A methionine on a short helix of the target is the landmark of this site: both chains of an antibody close around it. What is the target, and how does the starting antibody hold it?

The target is a head completion adaptor from an unclassified member of Caudoviricetes, the tailed phages; the sequence may be just one of its domains. The binder is an antibody Fv, numbered sequentially along each chain. Binder residues carry the prefix VH or VL, and residues without a prefix belong to the target. The structures here are computed, and so are the binding effects, which are plausible but remain predictions, not measurements.

Target sequence: MERNTARLENWVLMNNTLFGDIYDDSRGNPNGSRCMTSPLLPMSMQVSSPDEGVEVFTQNTVYLLGKKEQG
Starting design: VH: QVQLVQSGAELKKPGSSVKVSCKASGYLAEYFRVNWVKQAPGQGLEWIGRIKLSSGSTHYNQDFKDKATLTVDKSTNTAYMELSSLRSEDTAVYYCARLTSNFLKDWGQGTLVTVSS VL: DIQMTQSPSTLSASVGDRVTITCKASENIYEALSWYQQKPGKAPKLLIYGASRLETGVPSRFSGSGSGTDFTLTISSLQPDDFATYYCGQGYNSPFTFGQGTKVEVK

Here is the predicted structure of the unmutated complex.
């Protein structure tokens, strides 16, 4: 069974969630929509904490992270 | 399409050094975290360290801190690993691999370094 | 350092067999466990990531389970292409560490 996948651009980490512009979302959200993820899994909050080029995990989705939001 | 391409095999004498390259290409390649893994003949896998291509920031396995030096050429998205003061136990295949999350997803083809007198 | 203990070290099997390989971490690594397949002269290939997630292009006869410290790789019906050495690896904390490997060979 395929997992949900998406790419986030212009993203920011807020507590254990990400806000970002979503692209290539397998769930069908329009490209460029500003979305908030569900909580990141504990393993995504250690060595592989959110950073550019990293894949991070929520319960049901893998997000490939592009550029961080500036500012 | 993510790809890691390593430099060719090296035959070295004890006491010398060697520099192995790993050229990264693909989406967001400038942000890859490139890891180096040693596999001695007939042995398992041993993590050496990693380098973030965009910053040159490094993390080393303590066992390799005095043996390996990781650097990057940002203009070509190429990671380098230099092994110093080569000894026979440094004979191994050395892999570079991309760390995407907690996992080594994309691997280079490996570089055989042979240290013999 | 987190130690990864893999079992068995060698496994003799026939095509069609159900193969089970286990991996135990010395401390909680959550789901930060990967399984790799390696054939002679080739780089390791990621099969399973996040303990149970199948990497793209990997046959569905491969599956992974577990979380925390106890993990299992299962091949439901062994095929000729599956004779190889398998490694588990943890990516939760540095240094990244691997099990010693399980060689799956022809009975």
């Amino acid at each position: 069974m395929e997992r949900n996948t998406a790419r986030l651009e212009n993203w920011v980490l807020m507590n254990n969630t990400l806000f970002g512009d979503i692209y290539d979302d397998s769930r069908g959200n329009p490209n460029g929509s500003r979305c908030m993820t569900s909580p990141l899994l504990p393993m995504s909050m250690q060595v592989s904490s959110p950073d550019e080029g990293v894949e991070v995990f929520t319960q049901n989705t893998v997000y490939l992270l592009g550029k961080k939001e500036q500012g | 399409q993510v790809q890691l391409v390593q430099s060719g095999a090296e035959l070295k004498k004890p006491g010398s050094s060697v520099k192995v390259s790993c050229k990264a290409s693909g989406y967001l390649a400038e942000y890859f975290r490139v890891n180096w893994v040693k596999q001695a003949p007939g042995q398992g896998l041993e993590w050496i360290g990693r380098i973030k291509l965009s910053s040159g920031s490094t993390h080393y396995n303590q066992d390799f801190k005095d043996k390996a030096t990781l650097t990057v050429d940002k203009s070509t998205n190429t990671a380098y690993m230099e092994l110093s003061s080569l000894r026979s136990e440094d004979t191994a295949v050395y892999y570079c691999a991309r760390l995407t999350s907690n996992f080594l997803k994309d691997w280079g083809q490996g570089t055989l370094v042979t240290v013999s007198s | 350092d987190i130690q990864m203990t893999q079992s068995p070290s060698t496994l003799s099997a026939s095509v069609g067999d159900r193969v089970t390989i286990t991996c135990k971490a010395s401390e909680n690594i959550y789901e930060a466990l990967s399984w790799y397949q390696q054939k002679p002269g080739k780089a390791p290939k990621l099969l399973i990531y996040g303990a149970s997630r199948l990497e793209t292009g990997v046959p569905s006869r491969f599956s992974g389970s577990g979380s925390g410290t106890d993990f299992t790789l299962t091949i439901s019906s062994l095929q000729p292409d599956d004779f190889a050495t398998y490694y588990c690896g943890q990516g939760y904390n540095s240094p990244f560490t691997f099990g010693q490997g399980t060689k799956v060979e022809v009975k």

The landmark is Met43. VH Asn102 and VH Phe103 reach it from one side, and VL Glu31, VL Ala32 and VL Tyr92 from the other. Nearby, Glu55 and Phe57 lie on a strand, Val47 and Ser48 on a loop, and the charged Arg3, Arg7, Asp51, Glu52 and Lys67 surround them. Each step below tests one or more mutations on the baseline, the best design so far, and a design predicted to be better becomes the new baseline.

Q: The first step makes four mutations. In CDR-H1, tryptophan goes in place of VH Tyr27, which hydrogen-bonds to Arg7 and packs against Arg7 and Leu64. In CDR-H3, serine goes in place of VH Phe103, which lies on Met43 and Phe57. In CDR-L2, methionine goes in place of VL Arg53, which packs on Arg3 and Phe57 but brings its positive charge close to that of Arg3. In CDR-L3, threonine goes in place of VL Ser94, which only grazes Val47. What happens to predicted binding?

A: Predicted binding is stronger, and this design becomes the baseline. VH Trp27 gives up the hydrogen bond but packs on Arg7, Leu64 and Gly66, while neighbouring VH Leu28 now reaches Glu52, Gly66 and Lys67. VL Met53 covers Glu2, Arg3 and Val62. VH Ser103 has no steady contact with the target, and VL Thr94 still only grazes Val47. Removing the clash of like charges at Arg3 probably helps, though the four mutations cannot be separated.

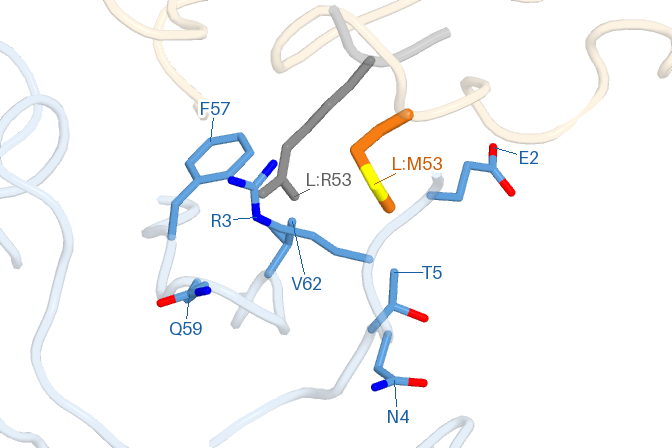
Methionine in place of VL Arg53, near Glu2, Arg3, Phe57 and Val62; the old side chain is gray, the new one orange and the target's residues blue. These views use one predicted model apiece and draw its polar contacts as dashes; some don't hold up in repeat predictions, and the text doesn't count them.

Q: Next come two mutations in VH. Serine replaces VH Tyr31 in CDR-H1, which packs on Glu52. Alanine replaces VH Ser101 in CDR-H3, which hydrogen-bonds to Glu55 and packs on Glu55 and Phe57. Do the smaller side chains cost anything?

A: The modelled interface improves, and the pair is carried forward into a new baseline. VH Ser31 still packs on Glu52. VH Ala101 still packs on Glu55 and Phe57, and it now pairs with Glu55 backbone to backbone. The contacts are so similar that they don't really explain the gain, nor do they show which mutation brings it.

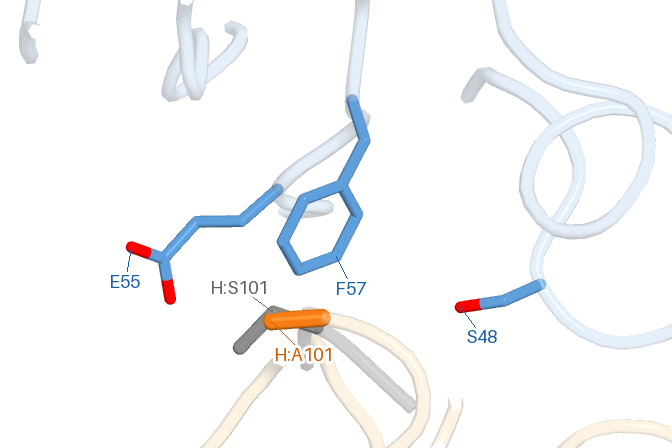
Alanine in place of VH Ser101, beside Ser48, Glu55 and Phe57.

Q: This step works on VL. Aspartate takes the place of VL Glu31, which forms a salt bridge with Arg3 and packs on Met43. Tyrosine takes the place of VL Gly50, which lies lightly against Arg3 and Phe57. Arginine takes the place of VL Ser52, whose side chain hydrogen-bonds to the backbone of Met1. Leucine takes the place of VL Met53, which packs on Glu2, Arg3 and Val62. Can this edge of the site take them?

A: The four together are expected to make a much weaker binder, and the baseline stays. The model finds no placement reliable enough to read new contacts from. One likely problem is bulk, since tyrosine and arginine are far larger than the glycine and serine they replace.

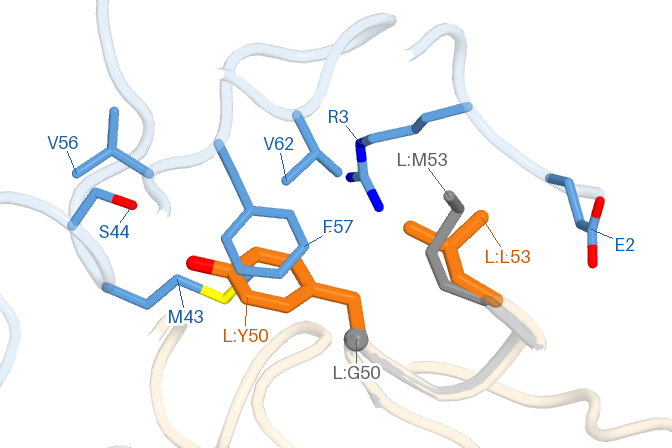
Leucine in place of VL Met53 and tyrosine in place of VL Gly50, laid onto the earlier design's pose, with Glu2, Arg3, Met43, Phe57 and Val62.

Q: Proline now replaces VH Thr100 in CDR-H3, whose side chain hydrogen-bonds to the backbone of Gly53 and Glu55. Leucine replaces VL Tyr30 in CDR-L1, which is only lightly in touch with Met43. How does the design fare?

A: Predicted binding is far weaker, so neither mutation is kept. No trustworthy pose emerges for the variant. Proline has no hydroxyl with which to replace threonine's hydrogen bonds, which may be part of the loss, but the leucine was changed at the same time.

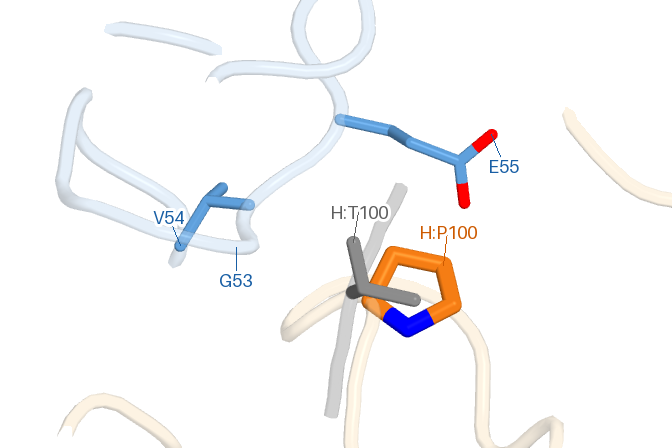
Proline in place of VH Thr100, laid onto the earlier design's pose, with Gly53, Val54 and Glu55.

Q: In CDR-H1, serine goes in place of VH Trp27, which packs on Arg7, Leu64 and Gly66, and tyrosine in place of VH Leu28, which packs on Glu52, Gly66 and Lys67. In CDR-H3, isoleucine replaces VH Leu99, which sits loosely by Val47 and Ser48. In CDR-L2, lysine replaces VL Leu54, whose backbone hydrogen-bonds to Glu2. What is the combined effect?

A: The combination is predicted to diminish binding severely, and the baseline is unchanged. Its contacts cannot be read with any confidence. Serine offers much less surface than tryptophan for packing on Leu64, a plausible contributor among four.

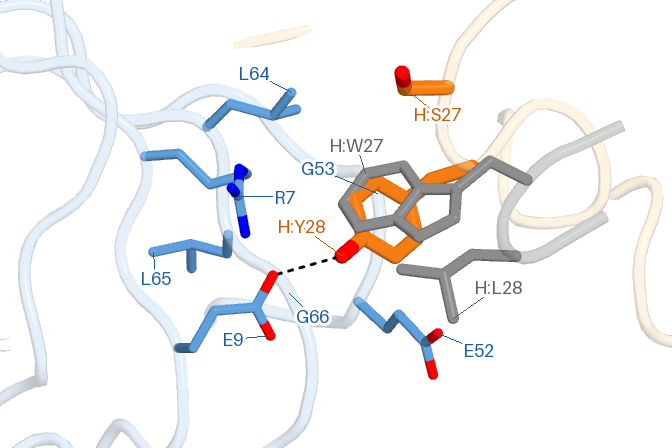
Tyrosine in place of VH Leu28 and serine in place of VH Trp27, near Arg7, Glu52, Leu64 and Gly66.

Q: Two residues that hold Met43 change together. Threonine replaces VH Asn102, whose side chain hydrogen-bonds to the backbone of Met43 while its own backbone bonds to Ser48. Isoleucine replaces VL Tyr92 in CDR-L3, which packs on Met43 and Gln46 and hydrogen-bonds to Gln46. Does the grip hold?

A: The modelled interface deteriorates badly, and the baseline stands. VH Thr102 loses steady contact with the target. VL Ile92 packs on Met43 and Val47 but not on Gln46, and isoleucine's side chain cannot form a hydrogen bond there. VL Tyr30 gains packing on Met43, yet VH Thr100 and VH Ala101 lose their hydrogen bonds to Glu55. Losing polar contacts probably matters, though the blame cannot be divided.

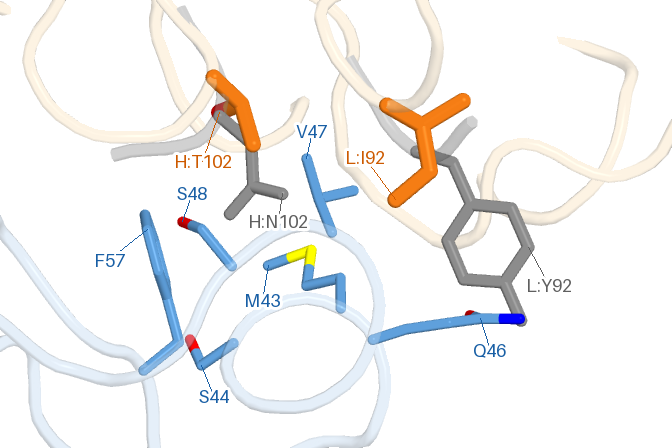
Isoleucine in place of VL Tyr92 and threonine in place of VH Asn102, near Met43, Gln46, Val47 and Ser48.

Q: Threonine replaces VH Leu28, which covers Glu52, Gly66 and Lys67. Serine replaces VH Thr100, bonded to the backbone of Gly53 and Glu55, and leucine replaces VH Ala101, held against Glu55 and Phe57. In CDR-L3, arginine replaces VL Asn93, which lies loosely by Gln46 and Val47. Does this suit the site?

A: It is expected to be a much weaker binder, and all four mutations are dropped. The model gives no dependable view of the new contacts. Leucine is considerably larger than alanine, so crowding at VH 101 is one possible reason.

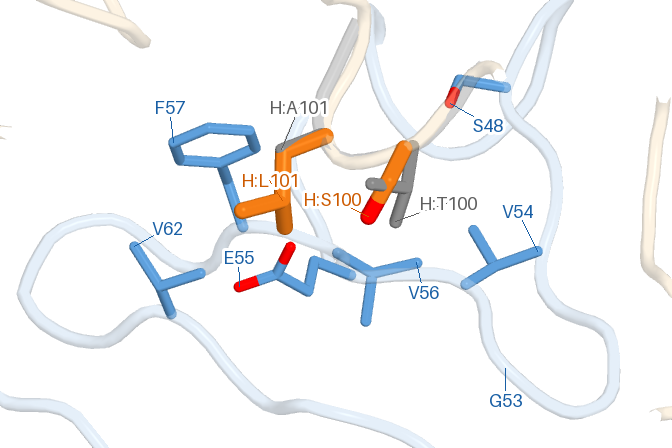
Leucine in place of VH Ala101 and serine in place of VH Thr100, laid onto the earlier design's pose, with Gly53, Glu55 and Phe57.

Q: Charge comes to CDR-L1 in this step. Glutamate replaces VL Tyr30, which lightly touches Met43, and lysine replaces VL Ala32, which packs on Met43. How does the methionine's neighbourhood respond?

A: Together the two are predicted to be very harmful, and the baseline is retained. No reliable pose shows where the new side chains go. Met43 is nonpolar and offers a charged group little in return for losing its water, which may explain the result.

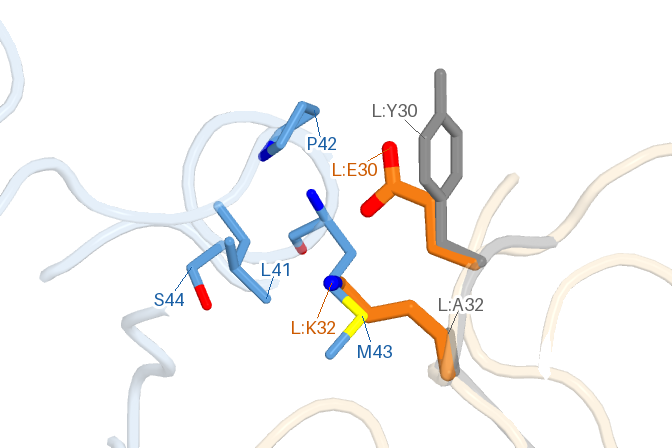
Glutamate in place of VL Tyr30 and lysine in place of VL Ala32, laid onto the earlier design's pose, with Leu41, Pro42, Met43 and Ser44.

Q: Valine replaces VH Thr100, which bonds through its side chain to the backbone of Gly53 and Glu55. Threonine replaces VL Ser52, which does the same to the backbone of Met1. Are such similar shapes good enough?

A: Predicted binding is much weaker, and the baseline remains. VH Val100 packs on Glu55 but has no hydroxyl to make the lost hydrogen bonds, a likely part of the cost. VL Thr52 only skims Met1 and Glu2. Hydrogen bonds from VH Ala101 to Glu55 and from VL Tyr92 to Gln46 disappear too.

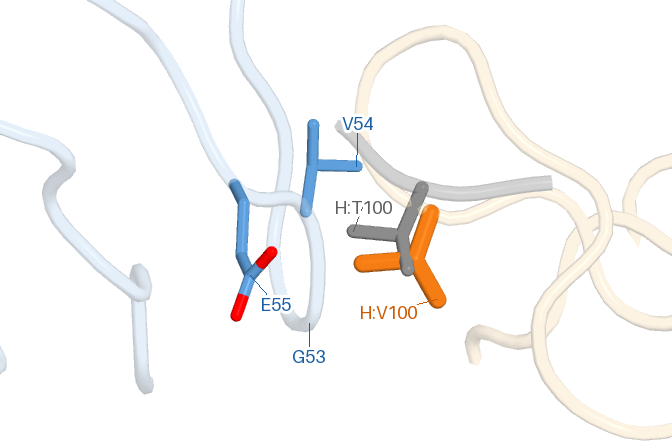
Valine in place of VH Thr100, near Gly53, Val54 and Glu55.

Q: Tyrosine goes in place of VH Leu28, which covers Glu52, Gly66 and Lys67. Tyrosine also replaces VH Arg33 in CDR-H1, which forms a salt bridge with Asp51, bonds to the backbone of Val47 and Ser49, and packs on Val54. Asparagine replaces VH Arg50 in CDR-H2, close to Val47 but hardly in contact, and valine replaces VL Thr94, which packs on Val47. Can the site do without the arginines?

A: The variant is expected to bind far more weakly, so the baseline keeps its place. Its new contacts are too uncertain to describe. Tyrosine lacks the positive charge that VH Arg33 sets against Asp51, a probable factor among the four.

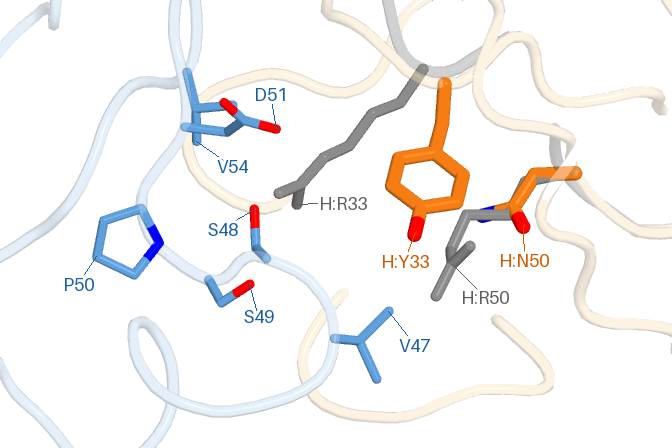
Tyrosine in place of VH Arg33 and asparagine in place of VH Arg50, laid onto the earlier design's pose, with Val47, Ser49, Asp51 and Val54.

Q: In CDR-H3, glutamine replaces VH Arg98, whose side chain bonds to the backbone of Gly53, and serine replaces VH Leu99, loosely placed by Val47 and Ser48. In CDR-L2, leucine replaces VL Gly50, near Arg3 and Phe57, and arginine replaces VL Ser52, bonded to the backbone of Met1. What does the model say?

A: The modelled interface is much worse, and nothing is carried forward. No credible pose is available to explain it. The added bulk in CDR-L2 is again a reasonable suspect, but it is not isolated.

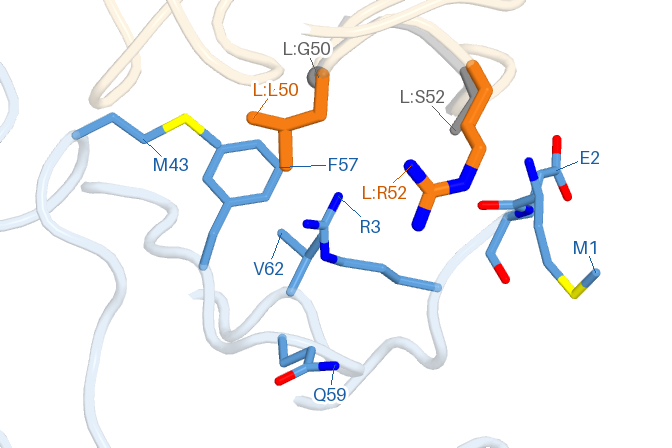
Leucine in place of VL Gly50 and arginine in place of VL Ser52, laid onto the earlier design's pose, with Met1, Glu2, Arg3 and Phe57.

Q: Asparagine replaces VH Ser31, which packs on Glu52, and phenylalanine replaces VH Leu99, beside Val47 and Ser48. Tryptophan replaces VL Ala32, which packs on Met43, and tyrosine replaces VL Gly50, beside Arg3 and Phe57. Is there room?

A: This step is predicted to be strongly harmful, and the baseline holds. The variant's contacts can't be trusted. All four new side chains are larger than the old ones, so a lack of space is the simplest inference.

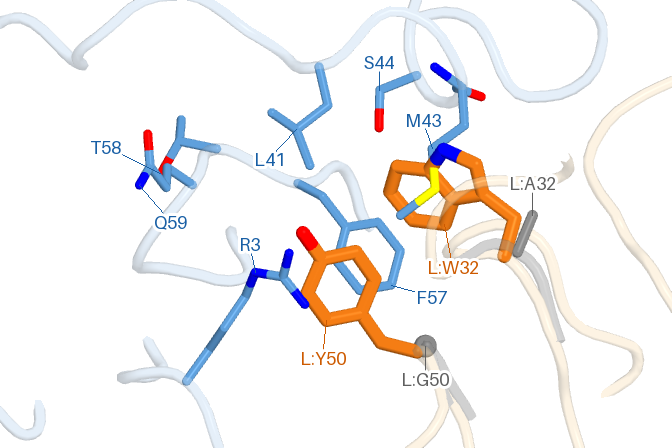
Tryptophan in place of VL Ala32 and tyrosine in place of VL Gly50, laid onto the earlier design's pose, with Arg3, Met43, Ser44 and Phe57.

Q: Threonine replaces VH Ala101, which pairs with the backbone of Glu55 and packs on Glu55 and Phe57. In VL, phenylalanine replaces VL Leu54, whose backbone bonds to Glu2; valine replaces VL Tyr92, which packs on Met43 and bonds to Gln46; and glutamine replaces VL Thr94, which packs on Val47. What changes?

A: Binding is predicted to fall sharply, and the baseline is kept. VH Thr101 bonds to the backbone of Glu55 through its side chain but loses its packing. VL Phe54, VL Val92 and VL Gln94 make only slight contact. VL Tyr30 moves onto Met43, while VH Ser31, VH Thr100 and VL Tyr49 each lose a contact. Valine is smaller than tyrosine and cannot hydrogen-bond to Gln46, which probably contributes.

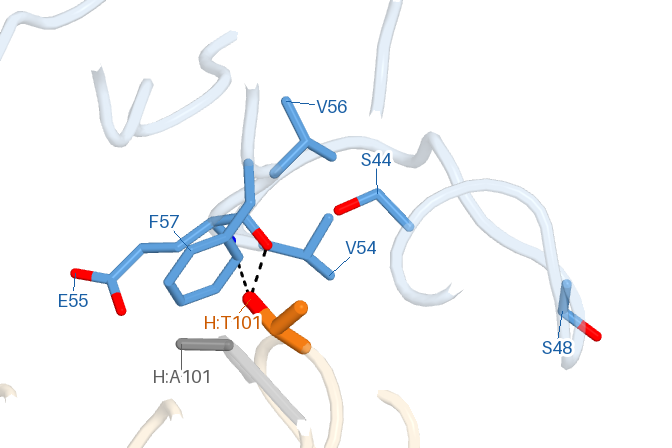
Threonine in place of VH Ala101, near Ser48, Glu55 and Phe57.

Q: Asparagine again replaces VH Arg50, which hardly touches Val47, this time alongside isoleucine in place of VH Asn102, which bonds to Met43 and Ser48. Can a greasy side chain do asparagine's job?

A: The pair is expected to be a far weaker binder, and the baseline does not move. VH Ile102 packs on Phe57 instead, and VH Asn50 has no steady contact. VH Thr100 and VH Ala101 lose their hydrogen bonds to Glu55. Isoleucine's side chain cannot form the hydrogen bond to Met43's backbone, a likely reason for at least some of the loss.

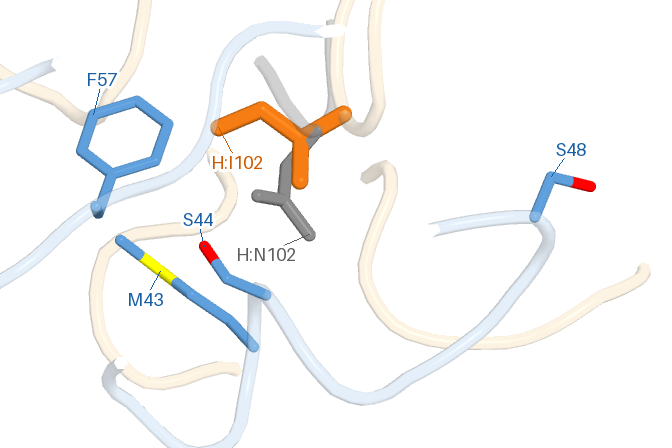
Isoleucine in place of VH Asn102, near Met43, Ser44, Ser48 and Phe57.

Q: Glutamine replaces VH Ser31, on Glu52, and valine replaces VH Ala101, against Glu55 and Phe57. Methionine replaces the framework residue VL Tyr49, which packs on Phe57 and Val62, and leucine replaces VL Met53, on Glu2, Arg3 and Val62. How do they do?

A: Predicted binding is much weaker, and the four are set aside. The pose is too unsure to show new contacts. Valine is bulkier than alanine, so VH 101 may be crowded once more, but the other three could matter as much.

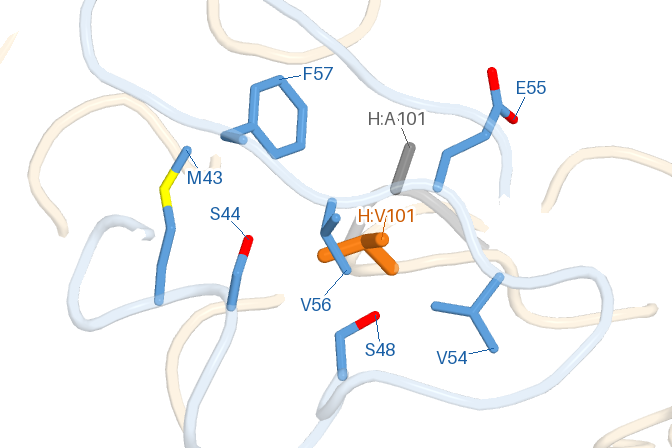
Valine in place of VH Ala101, laid onto the earlier design's pose, with Ser48, Glu55 and Phe57.

Q: Isoleucine replaces VH Leu28, on Glu52, Gly66 and Lys67; lysine replaces VH Arg50, near Val47; aspartate replaces VH Asn102, bonded to Met43 and Ser48; and alanine replaces VL Gly50, near Arg3 and Phe57. Are these conservative swaps safe?

A: As a set they are predicted to be very harmful, and the baseline survives. Again there is no pose worth interpreting. Aspartate puts a negative charge where asparagine has a neutral amide, which may upset the contact at Met43.

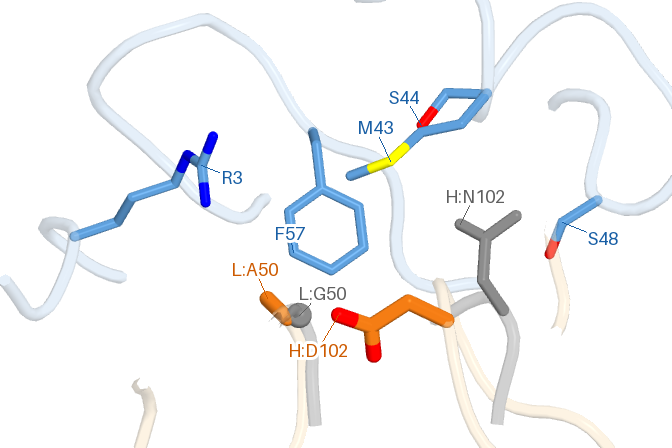
Aspartate in place of VH Asn102 and alanine in place of VL Gly50, laid onto the earlier design's pose, with Arg3, Met43, Ser48 and Phe57.

Q: Lysine replaces VH Arg98, whose side chain bonds to the backbone of Gly53, and glutamine replaces VL Asn93, resting lightly by Gln46 and Val47. Does either matter?

A: The pair is predicted to be harmless: binding comes out about the same, and the baseline is kept. VH Lys98 only brushes Gly53, and VL Gln93 only brushes Val47. Lysine keeps arginine's positive charge, which may be enough here, although two small opposite effects could also cancel.

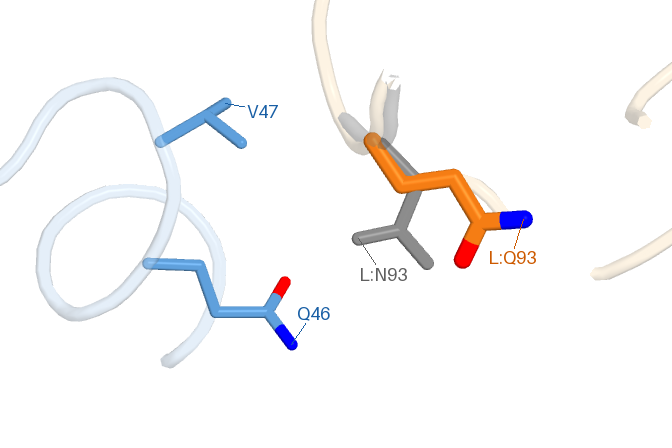
Glutamine in place of VL Asn93, near Gln46 and Val47.

Q: Which design comes out best?

A: It is the baseline set in the second step, carrying six mutations: VH Trp27, Ser31, Ala101 and Ser103, and VL Met53 and Thr94. It is expected to be a far stronger binder than the starting design, with moderate confidence in its modelled interface.

Final design: VH: QVQLVQSGAELKKPGSSVKVSCKASGWLAESFRVNWVKQAPGQGLEWIGRIKLSSGSTHYNQDFKDKATLTVDKSTNTAYMELSSLRSEDTAVYYCARLTANSLKDWGQGTLVTVSS VL: DIQMTQSPSTLSASVGDRVTITCKASENIYEALSWYQQKPGKAPKLLIYGASMLETGVPSRFSGSGSGTDFTLTISSLQPDDFATYYCGQGYNTPFTFGQGTKVEVK

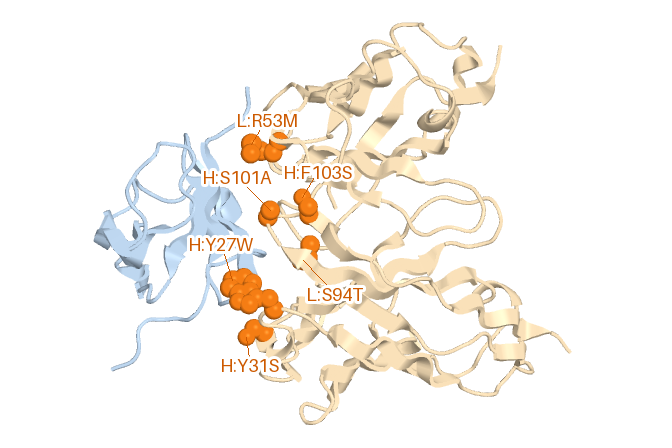
The whole final complex, with the target in pale blue, the binder in pale orange and the side chains that differ from the start as orange spheres.

Q: What does this target want from a binder?

A: The predictions favor a close-fitting surface with well-placed polar groups. At VH 101, by Glu55 and Phe57, they favor a small residue: alanine does well, while leucine, threonine and valine all appear in losing sets. At VH 100, threonine's hydroxyl faces the backbone of Gly53 and Glu55; proline and valine lack it, and serine, which has it, was tested only in a losing set of four. At VH 102, asparagine serves Met43 and Ser48, and threonine, isoleucine and aspartate all fail in company.

Around the rim, VH Trp27 and VH Leu28 supply nonpolar packing, and VH Arg33 supplies a positive charge for Asp51. In VL, the model favors a small, uncharged residue at 32 beside Met43, tyrosine at 92 for Met43 and Gln46, glycine at 50 and serine at 52. Near Arg3, VL Glu31 offers the opposite charge and VL Met53 an uncharged, flexible cover.

What to avoid, then, is a positive charge crowding Arg3, charge beside Met43, and bulk at VH 101 or VL 50. VH 98 and VL 93 look more forgiving. Since every step combined mutations, these are leanings to test one at a time, not settled rules.